# Design review: a minibinder against an Acidisoma OmpA family protein

The starting design was a 67-residue, three-helix minibinder set against an OmpA family protein from Acidisoma. All structures and outcomes here were computed rather than measured, so every statement about binding is a prediction.

Target sequence: MRRRAAFLALSLIGLSGCAAVTQQYHPAEPKFVVFYSPWGATLDAKGLAVVSQAAQAALKDPASTVQVVGFASTVGTDADNQALSEQRASNVLNQIVADGVPASRVTSMARGATTYELSPIEARRVEIDIIHAGF

Starting design: MSLWDEFREEMKKLKEKLKKKYPDKSEEEIPKILDKIMEELIESLNPEEMAEAIENIKEIIKEIEKQ

Predicted starting complex, target first:
């Protein structure tokens, strides 16, 4: 029972040691990512939490805009994957607005079927970017 | 470069390390290992969680190199 967690618990336990993130701190552009099961477009509890955090980040900077980009894997037809990526992006956009970000600050787009490097999980996602207007 | 781009780069390194370490593994087995790792590390992620996942992948690579 505990054996399956040993490899990933080692990985996850590295959280307490992640003070080593200080090695090369750079302000890599933050990105919130929501992942989906195959053919799913519904936000689960973790997805809702991540979207809420993205909305709160946007609300902290009233000049920011939010860009929502939907993706799908290459499994299935291009038309089905385009429609799926559109639904994923729309659902996330709607949730960001429901979480308090004015709709005028949120845009969405859909990329349809998207290649992946390692696993189809990479392509079953929505990316949320908070674009700060500051210089 | 985004944290998502960094995450993908570390996963590419992991893939290459596995292929070099286990050249006798079937073409199907390495992708299954990667899918399993992805399932355990990938859920919806905020930026802080993504930075933690990047470090976790680096530790996995380190463990593979010790073998």
């Amino acid at each position: 029972m505990r054996r399956r967690a040993a490899f990933l618990a080692l990985s996850l336990i590295g959280l307490s040691g992640c003070a080593a993130v200080t090695q090369q701190y750079h302000p890599a552009e933050p990105k919130f990512v929501v992942f989906y099961s195959p053919w799913g477009a519904t936000l689960d509890a973790k997805g809702l939490a991540v979207v809420s955090q993205a909305a709160q980040a946007a609300l902290k900077d009233p000049a920011s805009t939010v860009q929502v980009v939907g993706f799908a894997s290459t499994v299935g037809t291009d038309a089905d994957n385009q429609a799926l990526s559109e639904q994923r992006a729309s659902n996330v956009l709607n949730q960001i607005v429901a979480d308090g970000v004015p709709a005028s600050r949120v845009t969405s787009m859909a990329r349809g079927a998207t290649t992946y490097e390692l696993s189809p999980i990479e392509a079953r996602r929505v990316e949320i970017d908070i674009i700060h207007a500051g210089f | 470069m985004s944290l998502w781009d960094e995450f993908r780069e570390e996963m590419k390194k992991l893939k290459e390390k596995l292929k070099k370490k286990y050249p006798d593994k079937s073409e199907e087995e390495i992708p299954k290992i990667l899918d399993k790792i992805m399932e355990e590390l990938i859920e919806s992620l905020n930026p802080e969680e993504m930075a933690e996942a990047i470090e976790n992948i680096k530790e996995i690579i380190k463990e593979i190199e010790k073998q």

On the binder's first helix, Trp4 lay against target Lys31, Phe35, Glu122 and Arg125, Arg8 paired with target Glu122, and Met11 and Lys15 met target Leu118. On the second helix, Asp35 hydrogen-bonded to target Ser119. The following loop ran along a target strand, with a backbone hydrogen bond from Leu45 to target Val33, and Pro47 opened the third helix against target Pro30 and Phe32.

Residues belong to the binder unless assigned to the target. Each mutant was compared with its parent, the best design up to that point.

## Lys12 to Arg, Ala51 to Glu

Arginine in place of Lys12, with glutamate in place of Ala51, was expected to make little difference. Arg12 turned a packing contact with target Glu117 into a salt bridge, while position 51 stayed off the interface. Water competes for exposed charges, which may have limited the gain. Neither mutation was kept.

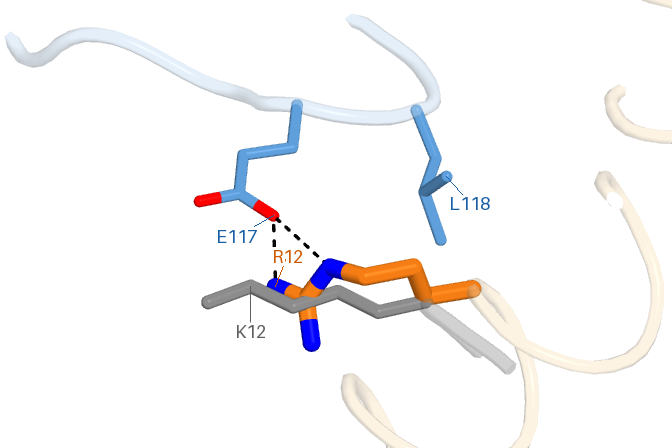
Arginine (new, orange) in place of Lys12 (old, gray), beside target Glu117 and Leu118 (blue). The close-ups each come from a single predicted structure, whose polar contacts are dashed; the text goes by what most predictions agree on, which may be fewer bonds.

## Pro31 to Ile, Leu45 to Gly

Isoleucine in place of Pro31 and glycine in place of Leu45 were expected to help. Ile31 gave the second helix a hydrophobic contact with target Tyr116. Gly45 gave up packing against target Phe35 but retained the backbone bond to target Val33. The binder shifted, bringing Arg8 and Lys12 onto target Leu118 and losing its backbone bonds to target Glu29. Either mutation could have been responsible, and this mutant became the parent.

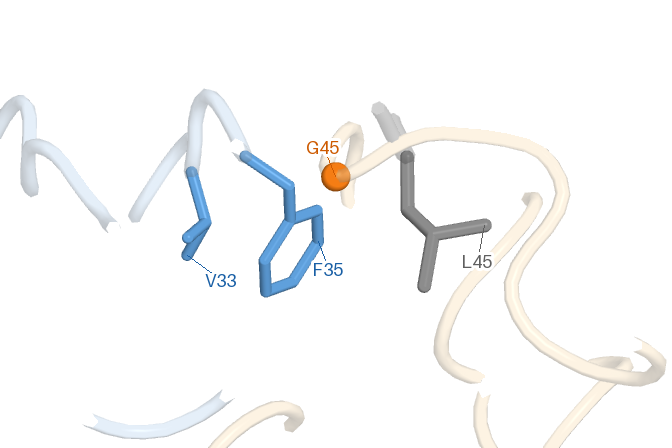
Glycine in place of Leu45 near target Val33 and Phe35, with the old binder overlaid on the new pose.

## Trp4 to Tyr, Lys15 to His, Glu55 to Trp

Tyrosine in place of Trp4, histidine in place of Lys15 and tryptophan in place of Glu55 were expected to hurt badly. The mutant could not be placed reliably and was dropped. Trp4 had spanned target Val33, Phe35, Glu122 and Arg125, and Lys15 had reached the backbone of target Glu117; shorter side chains may have served neither role.

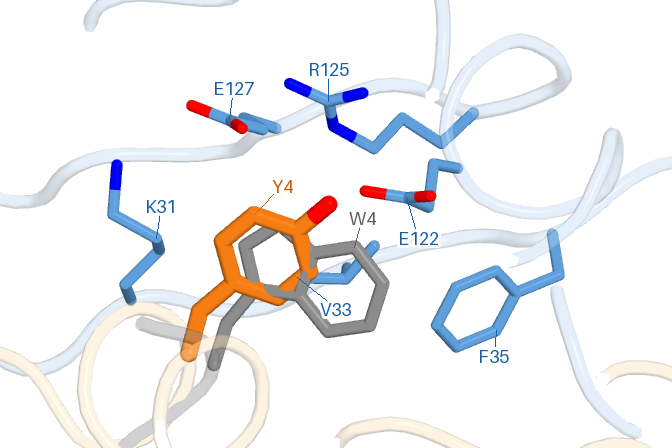
Tyrosine in place of Trp4, overlaid on the parent's pose near target Val33, Phe35, Glu122 and Arg125.

## Ser2 to Trp, Asp35 to Glu, Glu52 to Trp

Severe harm was predicted for tryptophan in place of both Ser2 and Glu52, with glutamate in place of Asp35. No dependable pose emerged, and the parent stood. Added bulk may have disturbed Ser2's contact with target Lys31 or Asp35's bond to target Ser119; Glu52 had only grazed target Arg2.

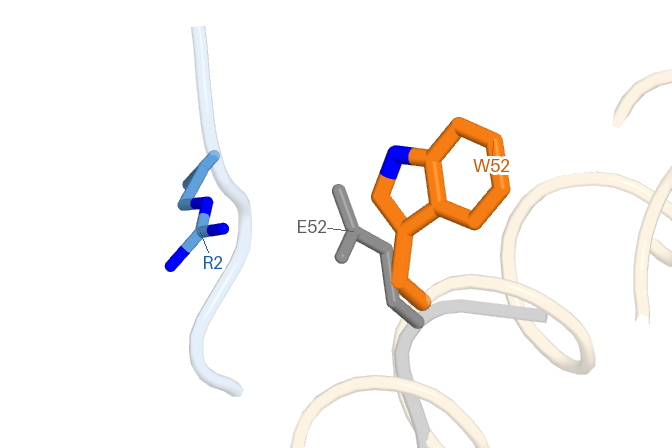
Tryptophan in place of Glu52, overlaid on the parent's pose near target Arg2.

## Ile31 to Leu, Asp35 to Ile, Glu55 to Ala

Leucine in place of Ile31, isoleucine in place of Asp35 and alanine in place of Glu55 were expected to hurt greatly. The pose was uncertain, but isoleucine's side chain cannot hydrogen-bond to target Ser119, and leucine may have fitted target Tyr116 differently. None was kept.

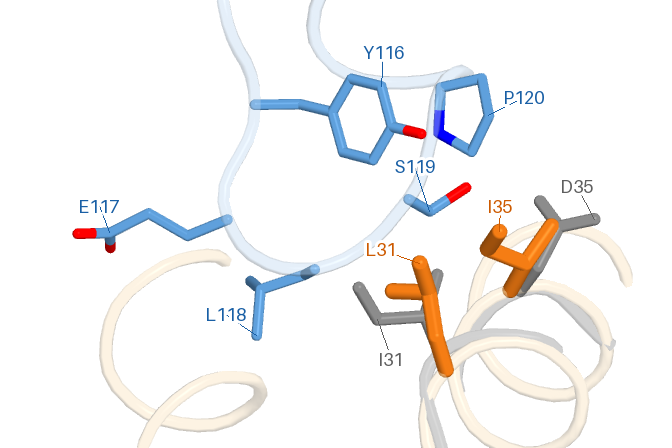
Isoleucine in place of Asp35 and leucine in place of Ile31, overlaid on the parent's pose along target Tyr116 to Pro120.

## Arg8 to Leu, Gly45 to Leu

With leucine in place of both Arg8 and Gly45, predicted binding suffered. Leu8 still touched target Glu122 but could not form the salt bridge, and it lost target Leu118. Leu45 only retained the backbone bond to target Val33 as the binder shifted. The missing charge pair was a plausible cause, and the parent stayed.

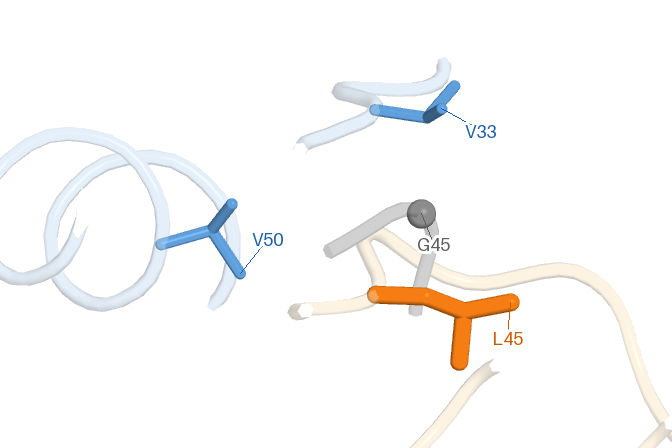
Leucine in place of Gly45 near target Val33 and Val50, with the old binder overlaid on the new pose.

## Ile31 to Met, Gly45 to Tyr

Methionine in place of Ile31 and tyrosine in place of Gly45 were expected to hurt, and were discarded. Position 31 traded target Tyr116 for Leu118, while Tyr45 added packing against target Val33 and Phe35. The binder moved, however, separating Trp4 from target Val33 and breaking Lys15's bond to target Glu117. Those losses may have outweighed the local gain.

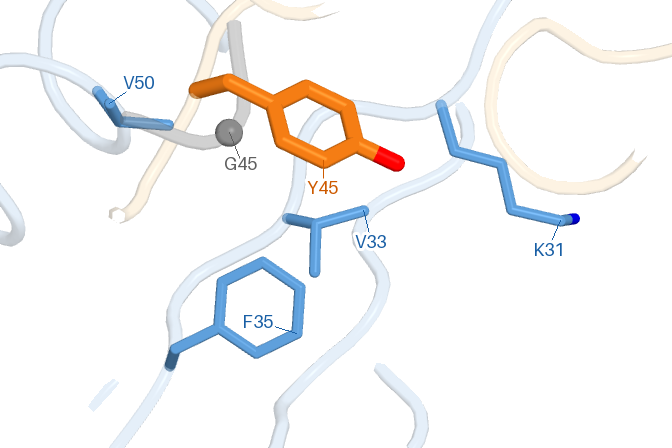
Tyrosine in place of Gly45, beside target Lys31, Val33, Phe35 and Val50.

## Gly45 to Phe, Asn46 to Met

Phenylalanine in place of Gly45, alongside methionine in place of Asn46, was predicted to hurt. In a shifted pose, Phe45 reached target Phe35 but lost the backbone bond to target Val33. Met46 lay against target Ala49 and Gln53 without asparagine's hydrogen bond to the latter. Hydrophobic bulk seemed a poor trade in this loop, and the parent was retained.

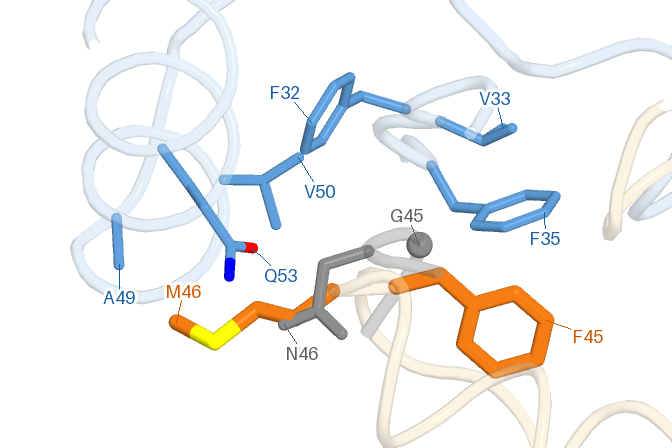
Methionine in place of Asn46 and phenylalanine in place of Gly45, near target Val33, Phe35, Ala49 and Gln53.

## Asp35 to Thr, Met38 to Glu, Asn46 to Leu

Threonine in place of Asp35, glutamate in place of Met38 and leucine in place of Asn46 were expected to hurt severely. The mutant had no trustworthy placement and was set aside. Possible causes were a charge where Met38 had covered target Leu118 and Ser119, and the removal of Asn46's bond to target Gln53.

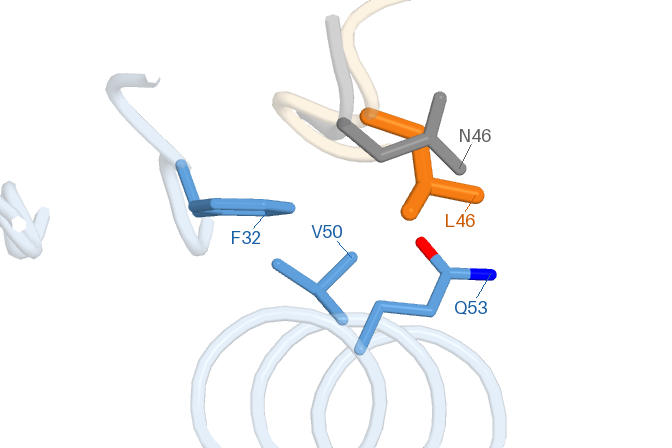
Leucine in place of Asn46, overlaid on the parent's pose near target Phe32, Val50 and Gln53.

## Glu43 to Gln, Pro47 to Ala, Ala51 to Leu

Heavy damage was expected from glutamine in place of Glu43, alanine in place of Pro47 and leucine in place of Ala51. The pose was unresolved, and the parent remained. Glu43 had formed a salt bridge with target Lys46, and Pro47 had rested on target Phe32, so losing the charge or the rigid ring may have mattered.

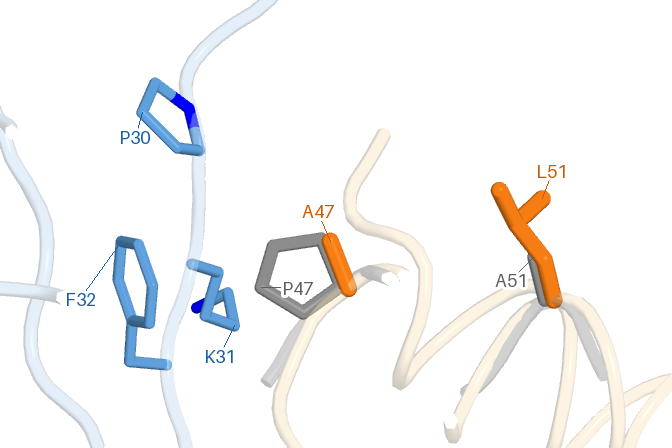
Alanine in place of Pro47 and leucine in place of Ala51, overlaid on the parent's pose near target Pro30 to Phe32.

## Lys32 to Glu, Leu34 to Phe

Glutamate in place of Lys32 and phenylalanine in place of Leu34 were expected to hurt sharply. No convincing pose was found, and neither was kept. Leu34 had sat against target Leu118, where a ring may have been too large. Lys32 had made no lasting target contact, though reversing its charge could have acted indirectly.

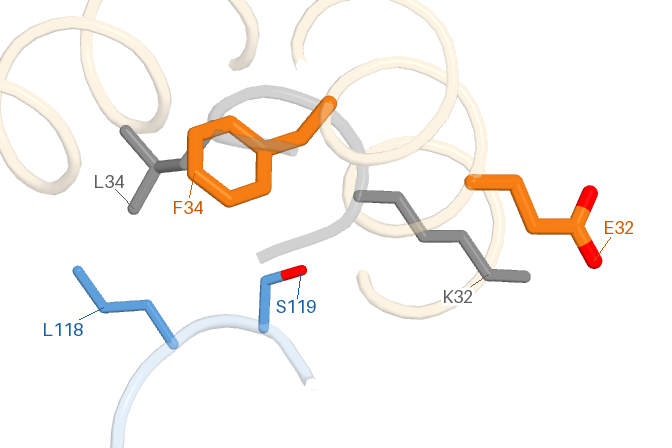
Phenylalanine in place of Leu34 and glutamate in place of Lys32, with target Leu118 and Ser119.

## Lys15 to Asn, Ser44 to Ala, Glu55 to Tyr

Together, asparagine in place of Lys15, alanine in place of Ser44 and tyrosine in place of Glu55 were expected to hurt greatly. The mutant's placement was doubtful, and it was dropped. Ser44 and Glu55 had made little or no target contact, so suspicion fell on Asn15, perhaps too short to lie across target Leu118 and reach the backbone of target Glu117.

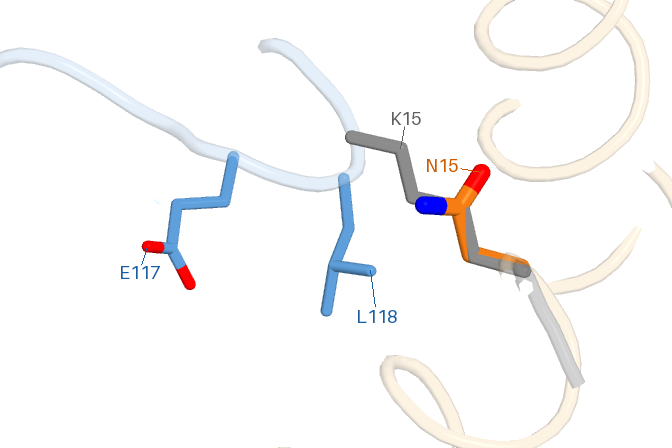
Asparagine in place of Lys15, overlaid on the parent's pose near target Glu117 and Leu118.

## Lys25 to Leu, Asn46 to Ser

Leucine in place of Lys25 and serine in place of Asn46 were expected to help greatly. Loop position 25 stayed off the target. Ser46 only brushed the surface where asparagine had touched target Phe32 and bonded to target Gln53, while Ile31 gained target Leu118. These contacts did not explain so large a gain. The mutant became the parent.

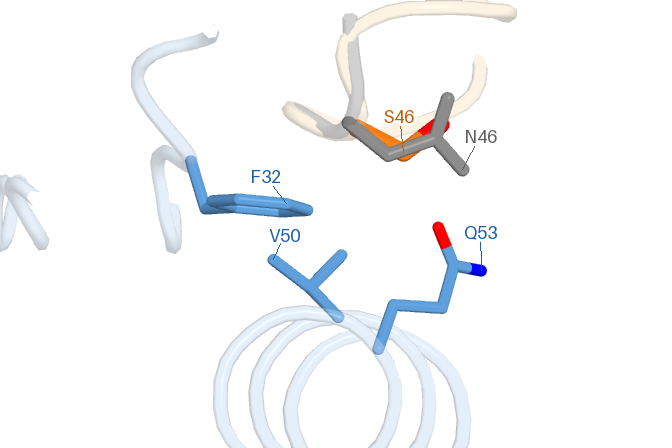
Serine in place of Asn46, beside target Phe32, Val50 and Gln53.

## Met1 to Gln, Lys12 to Arg, Asp24 to Glu

A benefit was predicted for glutamine in place of Met1, arginine in place of Lys12 and glutamate in place of Asp24. Arg12 reproduced the contacts lysine had in this parent, including the salt bridge to target Glu117, and the other two made no stable contact. Asp35 newly touched target Pro120, but the cause of the gain was unclear. All three were carried forward.

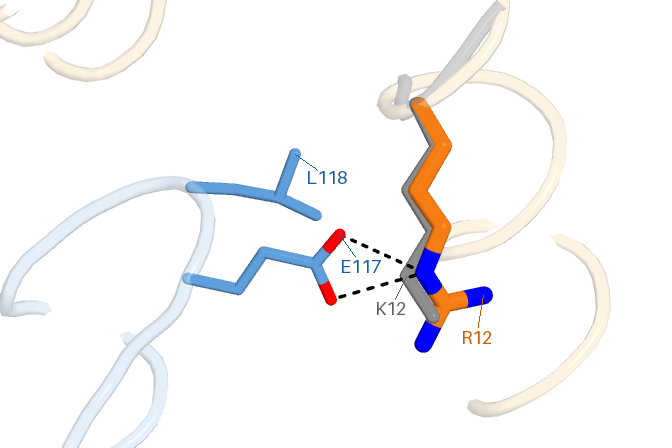
Arginine in place of Lys12 near target Glu117 and Leu118, with the old binder overlaid on the new pose.

## Asp35 to Thr, Met38 to Phe, Glu40 to Lys

Threonine in place of Asp35, phenylalanine in place of Met38 and lysine in place of Glu40 were expected to help. Thr35 preserved the hydrogen bond to target Ser119 and met target Ile121. Phe38 kept methionine's contact with target Ile121 and extended to target Phe35, while Lys40 stayed clear. Better coverage of this hydrophobic patch may have offset the loss of Gly45's bond to target Val33. This mutant became the parent, suggesting that Thr35 had earlier suffered from its context.

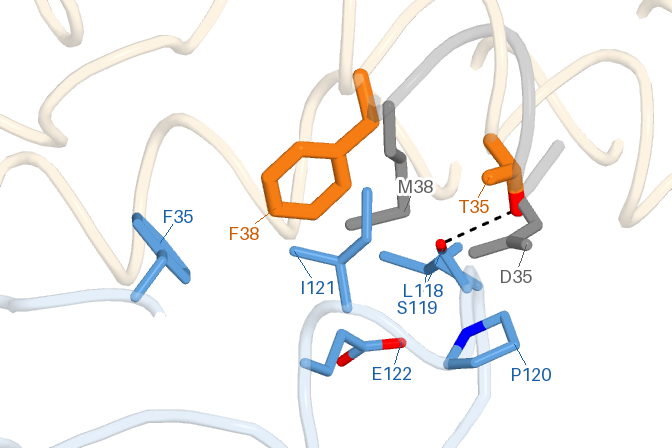
Threonine in place of Asp35 and phenylalanine in place of Met38, near target Phe35, Ser119 and Ile121.

## Phe38 to Val, Ser46 to Gly, Pro47 to Ile

Valine in place of Phe38, glycine in place of Ser46 and isoleucine in place of Pro47 were expected to hurt badly. Val38 no longer reached target Phe35, and position 46 remained marginal. Ile47 touched target Pro30 as well as Phe32, but the binder shifted and Trp4 lost target Lys31 and Val33. Reduced packing or a looser loop may have been responsible. None was kept.

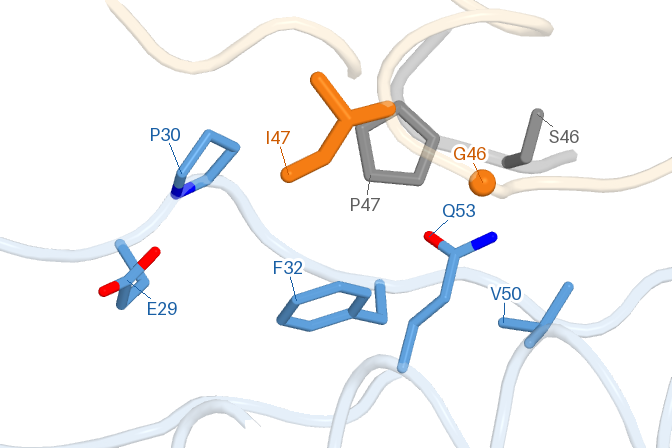
Isoleucine in place of Pro47 and glycine in place of Ser46, near target Pro30, Phe32, Val50 and Gln53.

## Glu48 to Lys, Glu52 to Lys

Lysine in place of both Glu48 and Glu52 was expected to hurt. The third helix lost Glu48's hydrogen bond to target Gln53 and Glu52's contact with target Val21. The altered pose also brought Arg8 near target Arg125, a probable repulsion. The parent stood.

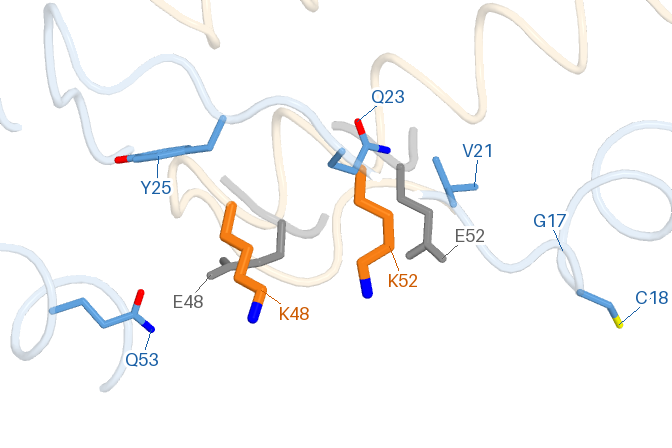
Lysine in place of Glu48 and Glu52, near target Val21, Tyr25 and Gln53.

## The resulting design and the target's preferences

The best design was the mutant that introduced Thr35, Phe38 and Lys40, having inherited Gln1, Arg12, Glu24, Leu25, Ile31, Gly45 and Ser46. It was predicted to bind far better than the start, with a confidently modeled interface.

Final design: QSLWDEFREEMRKLKEKLKKKYPELSEEEIIKILTKIFEKLIESGSPEEMAEAIENIKEIIKEIEKQ

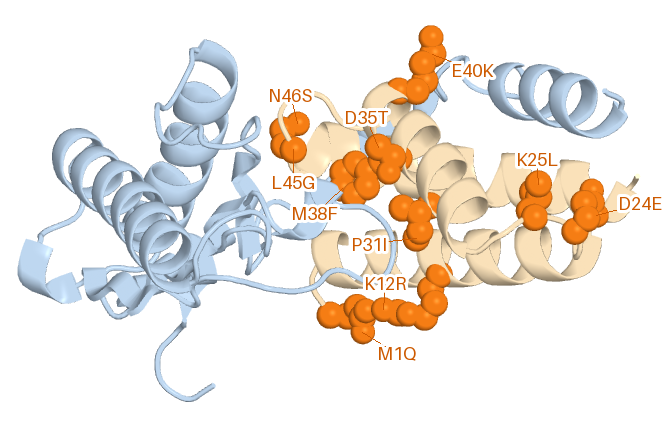
The final complex, with the target pale blue, the binder pale orange and side chains changed from the start as orange spheres.

Because mutations always came in groups, preferences at single positions remained inferences. The predictions favored large aromatics at positions 4 and 38 around target Phe35, with Trp4 also hydrogen-bonding to target Glu127. They favored nonaromatic hydrophobic residues at 11, 31 and 34 around target Leu118, and long, positive side chains at 8, 12 and 15 facing target Glu122 and Glu117. At 35, threonine combined a hydrogen bond to target Ser119 with packing against target Ile121.

Further along, the predictions favored glutamate at 43 for target Lys46, glycine and serine at 45 and 46, proline at 47 on target Phe32, and glutamate at 48 for target Gln53. They disfavored mutants that put bulk at 34, 45 or 46, shortened 4, 8 or 15, made 38 small or charged, replaced Pro47, or reversed the charges at 48 and 52.